The target is the lipoyl-binding domain of the glycine cleavage system H protein from Clavibacter sepedonicus.

Target sequence: VATVGITSYAADKLGDVVFVELPAVGDELAGGSVVGEIESTKSVGELFAPIDGTVTEVNDDVVASPDLVNSDPFGAGWLVKVR

Starting minibinder sequence: SNDYTIWIPGLPDKRDPDYGNRPIFFFIVDENRTITPGVIEPDGTVRLMTVEEIEKKYDPEDVEDFKANYYDVLNYVQ

Predicted complex (target, then binder):
Amino acid sequence: VATVGITSYAADKLGDVVFVELPAVGDELAGGSVVGEIESTKSVGELFAPIDGTVTEVNDDVVASPDLVNSDPFGAGWLVKVR
Amino acid sequence: SNDYTIWIPGLPDKRDPDYGNRPIFFFIVDENRTITPGVIEPDGTVRLMTVEEIEKKYDPEDVEDFKANYYDVLNYVQ
Repeated sequence: VATVGITSYAADKLGDVVFVELPAVGDELAGGSVVGEIESTKSVGELFAPIDGTVTEVNDDVVASPDLVNSDPFGAGWLVKVR
Repeated sequence: SNDYTIWIPGLPDKRDPDYGNRPIFFFIVDENRTITPGVIEPDGTVRLMTVEEIEKKYDPEDVEDFKANYYDVLNYVQ
């Protein structure tokens, strides 16, 4: 099971994150395809799947509180789990 | 079956003039805290690469972004 997130560098470049769109549990991801979006006050960044797999978990906390991506990108700001 | 993490340093913006023309790097961190870089090419090809291979293949601007994120992930795994 892989936990997928963005780096602190990526979060800083985006700016203040205001909206996170993630795939749904059960979705099949193809490596190299767009699977979500992270919107900030300055930009709309596309989330590309780094691997093939099935989404097993989505971080509802980040969808409810997008600023977690900025405050704790390597921890509470995780995005999806894939197998 | 093994647990690991993947960290994405770049999220392309459709409004950027370079959209779709630059590589997207990522980092796999395994159970032993070993970092393996990978790349999503503009053509959609996904593969794993070494730091040395990335430094030799890609333009300096892309390598600069890659290295900044590599250090970011290194700090996380320590």

All structures here are modeled, so every effect on binding is a prediction rather than a measurement.

Does changing binder Ile6 to His make a better or a worse binder?

Result: A better binder is predicted, and this variant becomes the parent. In the binder's first strand, Ile6 rests against target Ala2, Val4, Pro50 and Ile51 and forms backbone hydrogen bonds with Thr3 and Gly5. His6 only grazes the target. Binder Thr5 now pairs with target Thr3, and binder Tyr4 moves to target Ile51, so the gain may come from a shifted strand alignment.

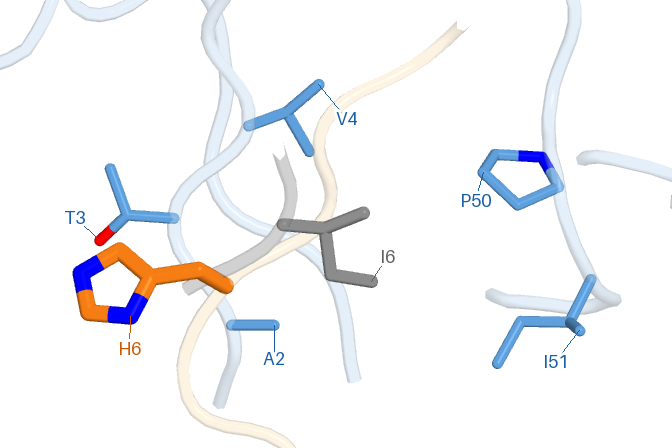
Ile6 to His, with the old side chain gray, the new one orange, and target Ala2, Thr3, Val4, Pro50 and Ile51 blue. Dashes in these pictures mark polar contacts in a single prediction; the discussion ignores those that don't recur across predictions.

Are Tyr4 to Ile, Gly10 to Tyr and Arg15 to Thr together expected to increase affinity?

Result: No; a large decrease is expected. Binder position 4 loses target Ile51, and loop residue Tyr10 merely brushes target Lys13. Thr15 gives up arginine's hydrogen bond to the target Lys42 backbone and its contact with Ser43. No single substitution can be blamed.

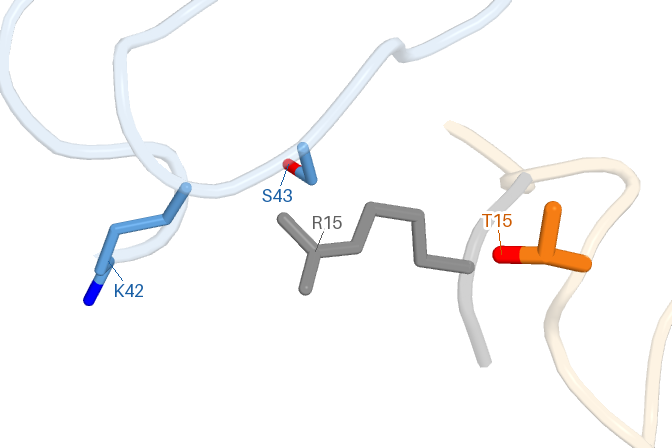
Arg15 to Thr, with target Lys42 and Ser43.

What's the likely effect of Pro12 to Val?

Result: Likely a gain in binding, and the variant becomes the parent. Both residues bond to the target Glu46 backbone and lie against Phe48. Nearby in the loop, binder Gly10 gains a backbone hydrogen bond with target Phe48. Removing the proline ring may let the loop fit this target strand better.

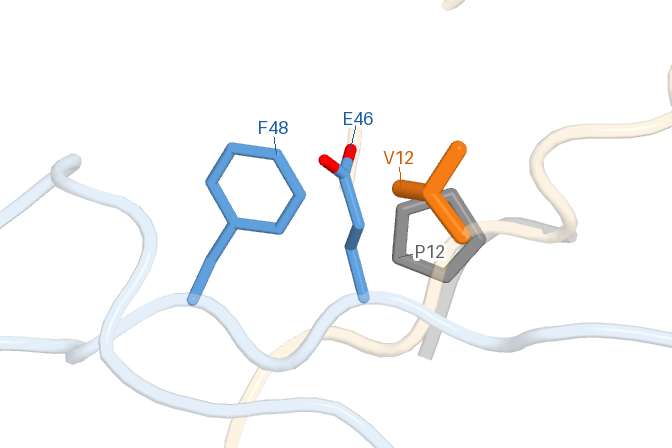
Pro12 to Val, with target Glu46 and Phe48.

Would ordering Pro9 to Gly give me a better binder than the parent?

Result: No, a much worse one is predicted. Glycine adds a backbone hydrogen bond to target Gly5 but loses proline's nonpolar contacts with target Val4 and Leu47, and binder Trp7 changes partners. In this parent, proline may help hold the end of the first strand in place.

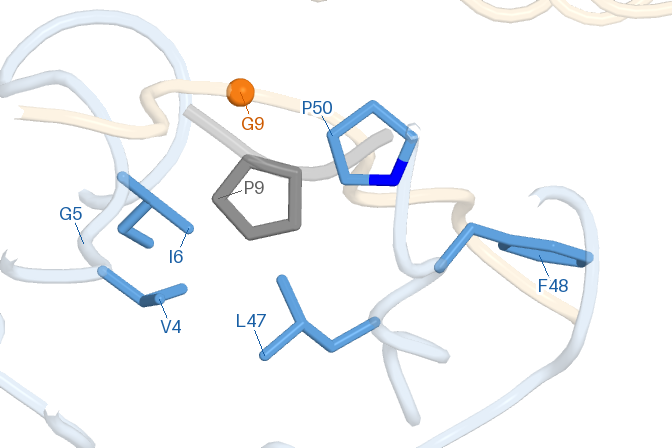
Pro9 to Gly, with target Val4, Gly5 and Leu47.

If I drop His6 to Ile from the panel, would I miss a better binder?

Result: No, drop it; predicted binding declines sharply. Isoleucine regains its contacts with target Ala2, Pro50 and Ile51 and its backbone bonds to Thr3 and Gly5, while binder Thr5 loses its pairing. Although position 6 looks better engaged, this parent appears to prefer the shifted alignment.

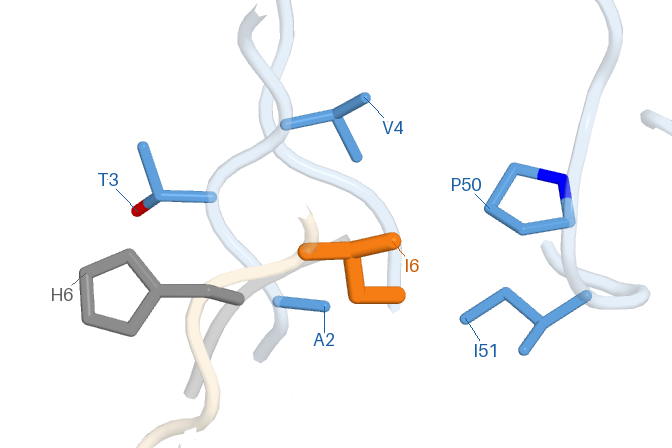
His6 to Ile, with target Ala2, Thr3, Pro50 and Ile51.

Is combining Lys14 to Gln, Ile40 to Arg and Ala68 to Gly harmful or helpful to the complex?

Result: Very harmful, in the model. Neutral Gln14 loses the binder loop's salt bridge to target Glu37 and its backbone bond to Val44. Gly68 largely lets go of target Tyr9 and may loosen its own helix. Arg40, in the third strand, adds a hydrogen bond to the target Gly32 backbone. The individual effects cannot be separated.

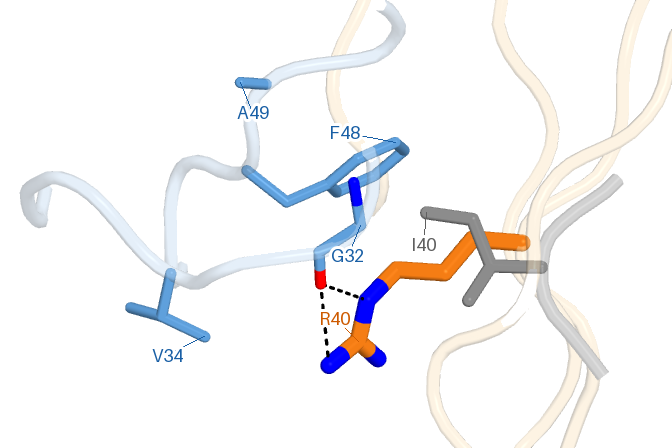
Ile40 to Arg, with target Gly32 and Phe48.

Does Arg15 to Pro turn the parent into a better or a worse binder?

Result: A far worse binder is predicted. Arginine donates a hydrogen bond to the target Lys42 backbone and touches Ser43; proline does neither. Binder Tyr4 and Trp7 also lose contacts, suggesting that the disturbance spreads beyond the loop.

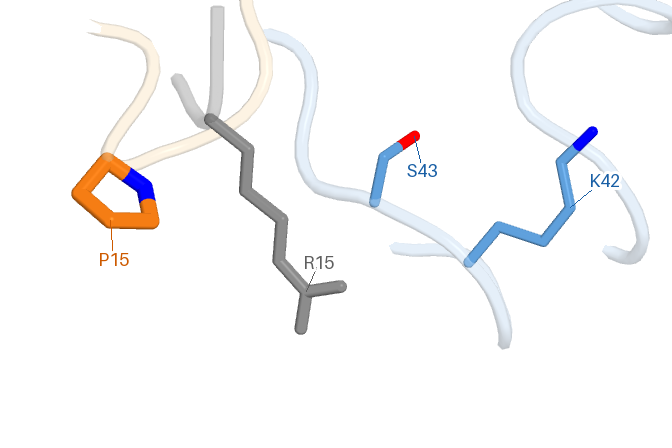
Arg15 to Pro, with target Lys42 and Ser43.

Should affinity rise when His6 to Ile, Pro9 to Gly and Arg15 to Lys are made together?

Result: Yes, an increase is expected, and all three pass into the new parent. Ile6 restores the original pairing with target Thr3 and Gly5 and covers Ala2, Pro50 and Ile51. Gly9 only skims the target, and Lys15 has no lasting partner.

The first two substitutions each did badly alone, so their effects depend on context. Perhaps flexible glycine accommodates the strand alignment that isoleucine favors, but Lys15 is not tested separately and the credit belongs to the combination.

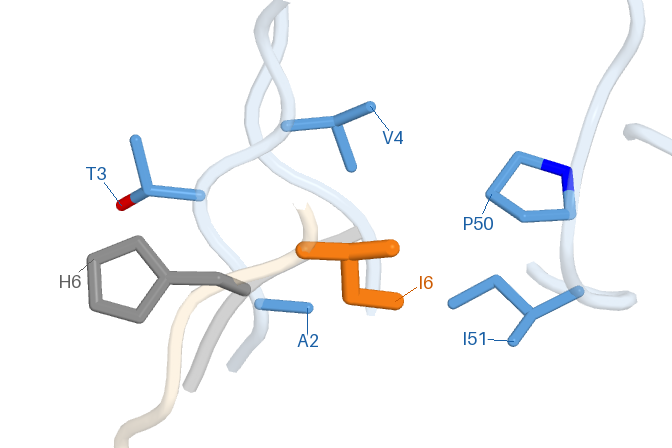
His6 to Ile, with target Ala2, Val4, Pro50 and Ile51.

What is Pro60 to Glu likely to do?

Result: Likely no real change in binding, so the parent stays. This position in the binder's second helix makes no sustained contact with the target as either residue.

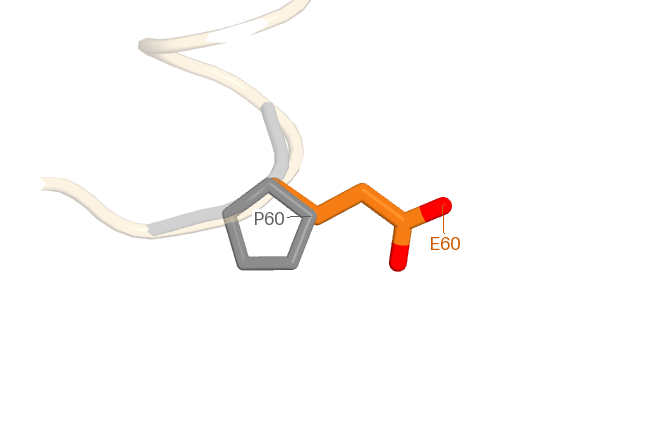
Pro60 to Glu, with no target residue close enough to draw.

Would ordering Ser1 to Arg give me a better binder than I have now?

Result: No, a worse one is predicted. Neither residue at the binder's N terminus holds on to the target, so the contacts do not explain the loss.

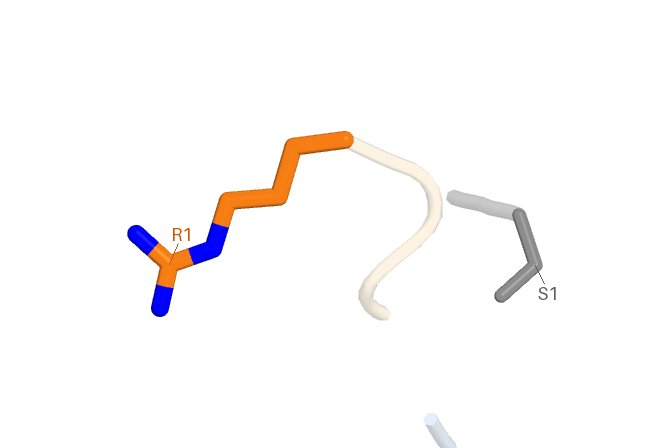
Ser1 to Arg, with the old binder laid onto the new pose and no target residue near enough to draw.

I'm tempted to leave out Trp7 to Tyr. Would that mean missing a better binder?

Result: No, it is predicted to bind about the same, and Trp7 stays. Tyrosine keeps the contacts with target Ile6 and Phe74, loses Gly5, and adds a hydrogen bond to the Phe74 backbone. Either aromatic ring seems to suit this patch.

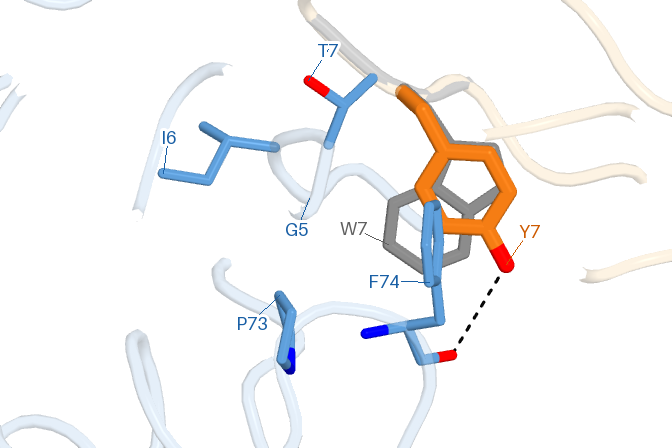
Trp7 to Tyr, with target Gly5, Ile6 and Phe74.

Is Val12 to Lys harmful or helpful to the complex?

Result: Neither; it is modeled as roughly neutral and is not carried forward. Lysine preserves the backbone bond to target Glu46 and the contact with Phe48, plausibly through the hydrocarbon part of its side chain.

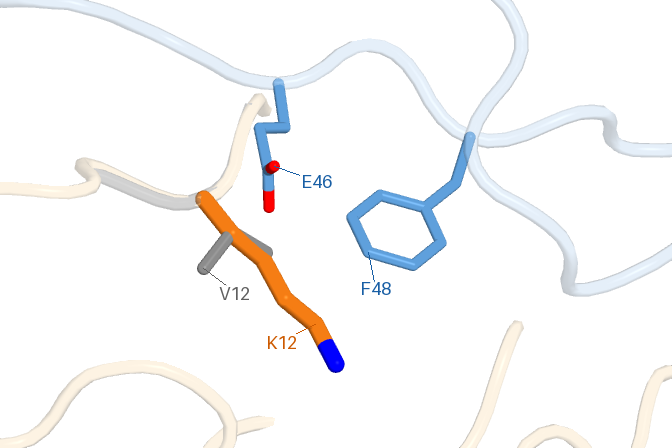
Val12 to Lys, with target Glu46 and Phe48.

Would you judge the Val12 to His variant a better or a worse binder?

Result: Neither; predicted binding stays comparable, and Val12 remains. Histidine also holds target Glu46 and Phe48, while contacts elsewhere are both gained and lost. The backbone bond may matter more here than the particular side chain.

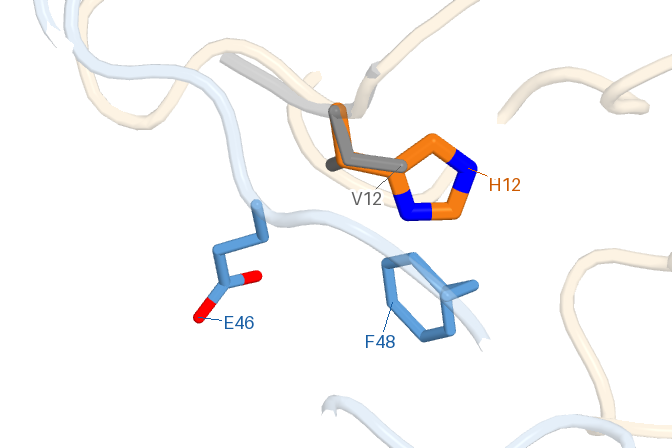
Val12 to His, with target Glu46 and Phe48.

Is Tyr4 to Val expected to increase affinity for the target?

Result: No; no change is expected, and the parent stands. Valine keeps the backbone bonds to target Val1 and Thr3 and still touches Ala2. Tyrosine's extra packing against target Val1 appears dispensable.

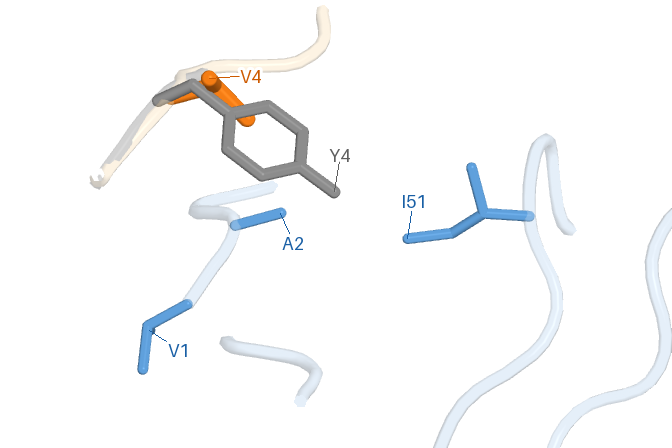
Tyr4 to Val, with target Val1, Ala2 and Ile51.

What's the likely combined effect of Tyr4 to Lys, Val46 to Met and Val73 to Ala?

Result: Likely a large loss in binding. Lys4 retains only its backbone pairing. Met46, in the fourth strand, reaches past target Gly31 to Pro50 and Ile51, while binder Ile40 loses target Pro50. In the second helix, Ala73 scarcely reaches target Phe74. Crowding near Pro50 or poorer cover of Phe74 could be responsible, but neither is isolated.

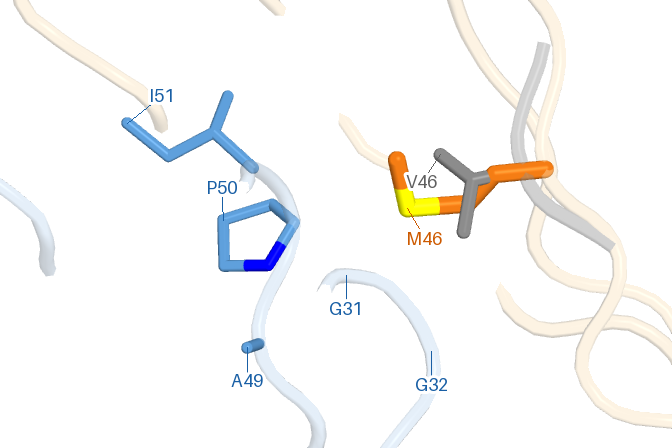
Val46 to Met, with target Gly31, Pro50 and Ile51.

Would I get a better binder by ordering Tyr4 to Arg?

Result: No, an equivalent one is predicted, so Tyr4 stays. Arginine loses the packing against target Val1 and Ala2 but keeps the backbone bonds to Val1 and Thr3. As with valine, this suggests that the position works mainly through its backbone.

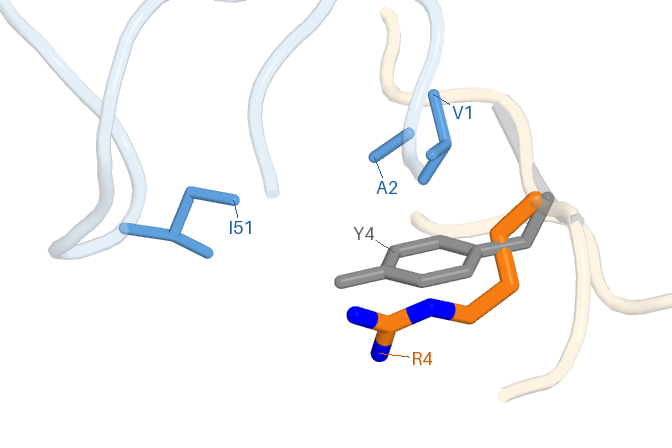
Tyr4 to Arg, with target Val1, Ala2 and Ile51.

Would dropping Ile8 to Lys from the panel cost me a better binder?

Result: No, drop it; modeled binding falls steeply. Binder Ile8 nestles among target Val4, Leu47 and Pro50 and pairs with the backbone of Gly5 and Thr7. Lysine loses all of this. Burying a charge in so nonpolar a site is probably costly enough to pull this end of the strand away.

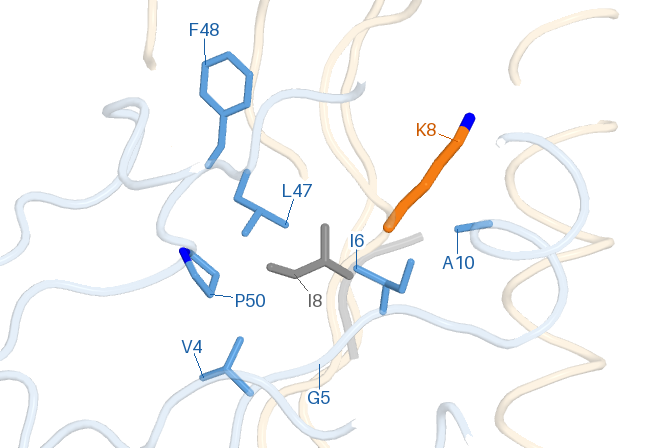
Ile8 to Lys, with target Val4, Gly5, Leu47 and Pro50.

Taken together, do Ser1 to Tyr, Gly9 to Tyr and Val73 to Leu harm or help the complex?

Result: They are predicted to harm it greatly. Binder Tyr1 finds no stable partner, binder Tyr9 leans on target Thr7, and Leu73 still meets target Phe74. Meanwhile binder Ile8 loses target Leu47, and binder Leu11 loses target Glu46. A bulky ring replacing glycine may distort the loop, though the other substitutions could contribute.

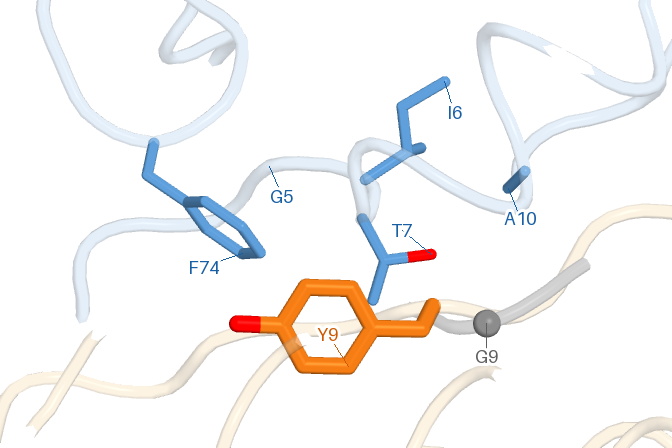
Gly9 to Tyr, with target Gly5, Thr7, Ala10 and Phe74.

Does Val12 to Met make the binder better or worse?

Result: Neither; it is computed to be comparable, and the parent is kept. Methionine maintains the bond to target Glu46 and the contact with Phe48, as lysine and histidine do. Binder Ile40 slips off target Pro50 at no evident cost.

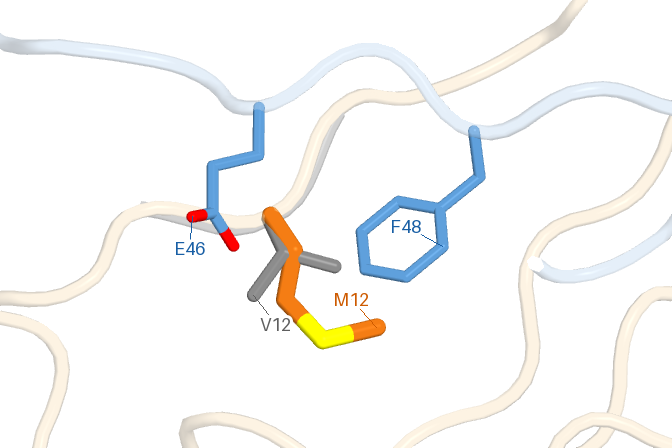
Val12 to Met, with target Glu46 and Phe48.

The best design overall is the variant made by combining His6 to Ile, Pro9 to Gly and Arg15 to Lys, and it is predicted to bind far better than the start, with a confidently modeled interface. Because position 6 returns to isoleucine, its net substitutions are Pro9 to Gly, Pro12 to Val and Arg15 to Lys.

Final sequence: SNDYTIWIGGLVDKKDPDYGNRPIFFFIVDENRTITPGVIEPDGTVRLMTVEEIEKKYDPEDVEDFKANYYDVLNYVQ

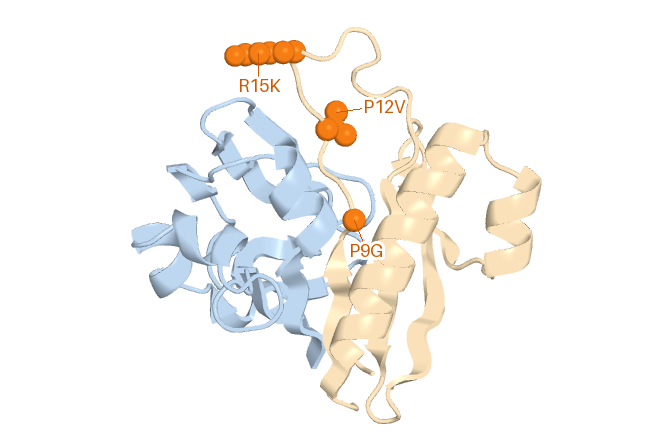
The final complex, with the target pale blue, the binder pale orange and the side chains that differ from the start as orange spheres.

The predictions favor a binder whose first strand pairs with the target backbone from Val1 to Thr7. Binder position 8 is best kept nonpolar, with isoleucine against target Val4, Leu47 and Pro50. Position 7 accepts tryptophan or tyrosine, and position 4 tolerates tyrosine, valine or arginine. Position 6 depends on the following loop: histidine is favored alongside Pro9 and Arg15, while isoleucine succeeds alongside Gly9 and Lys15.

In that loop, binder Leu11 provides a broad hydrophobic contact, and position 12 pairs with target Glu46 about equally well as valine, lysine, histidine or methionine. Binder Lys14 and Tyr19 give that glutamate a salt bridge and a hydrogen bond. The best model also covers target Phe48 and Pro50 with nonpolar binder Ile24, Phe26 and Ile40, and target Phe74 with binder Val73 and Tyr76. Binder Asp65, Asn69 and Asp72 supply polar bonds around target Thr7 to Lys13. Most of these supporting contacts are not tested individually.

The predictions argue against lysine at binder position 8, proline at 12 or 15 and, for unclear reasons, arginine at 1. Bulk at 9, 10 or 46, loss of the charge at 14, and smaller side chains at 68 or 73 are also suspect, although that evidence comes only from combined substitutions.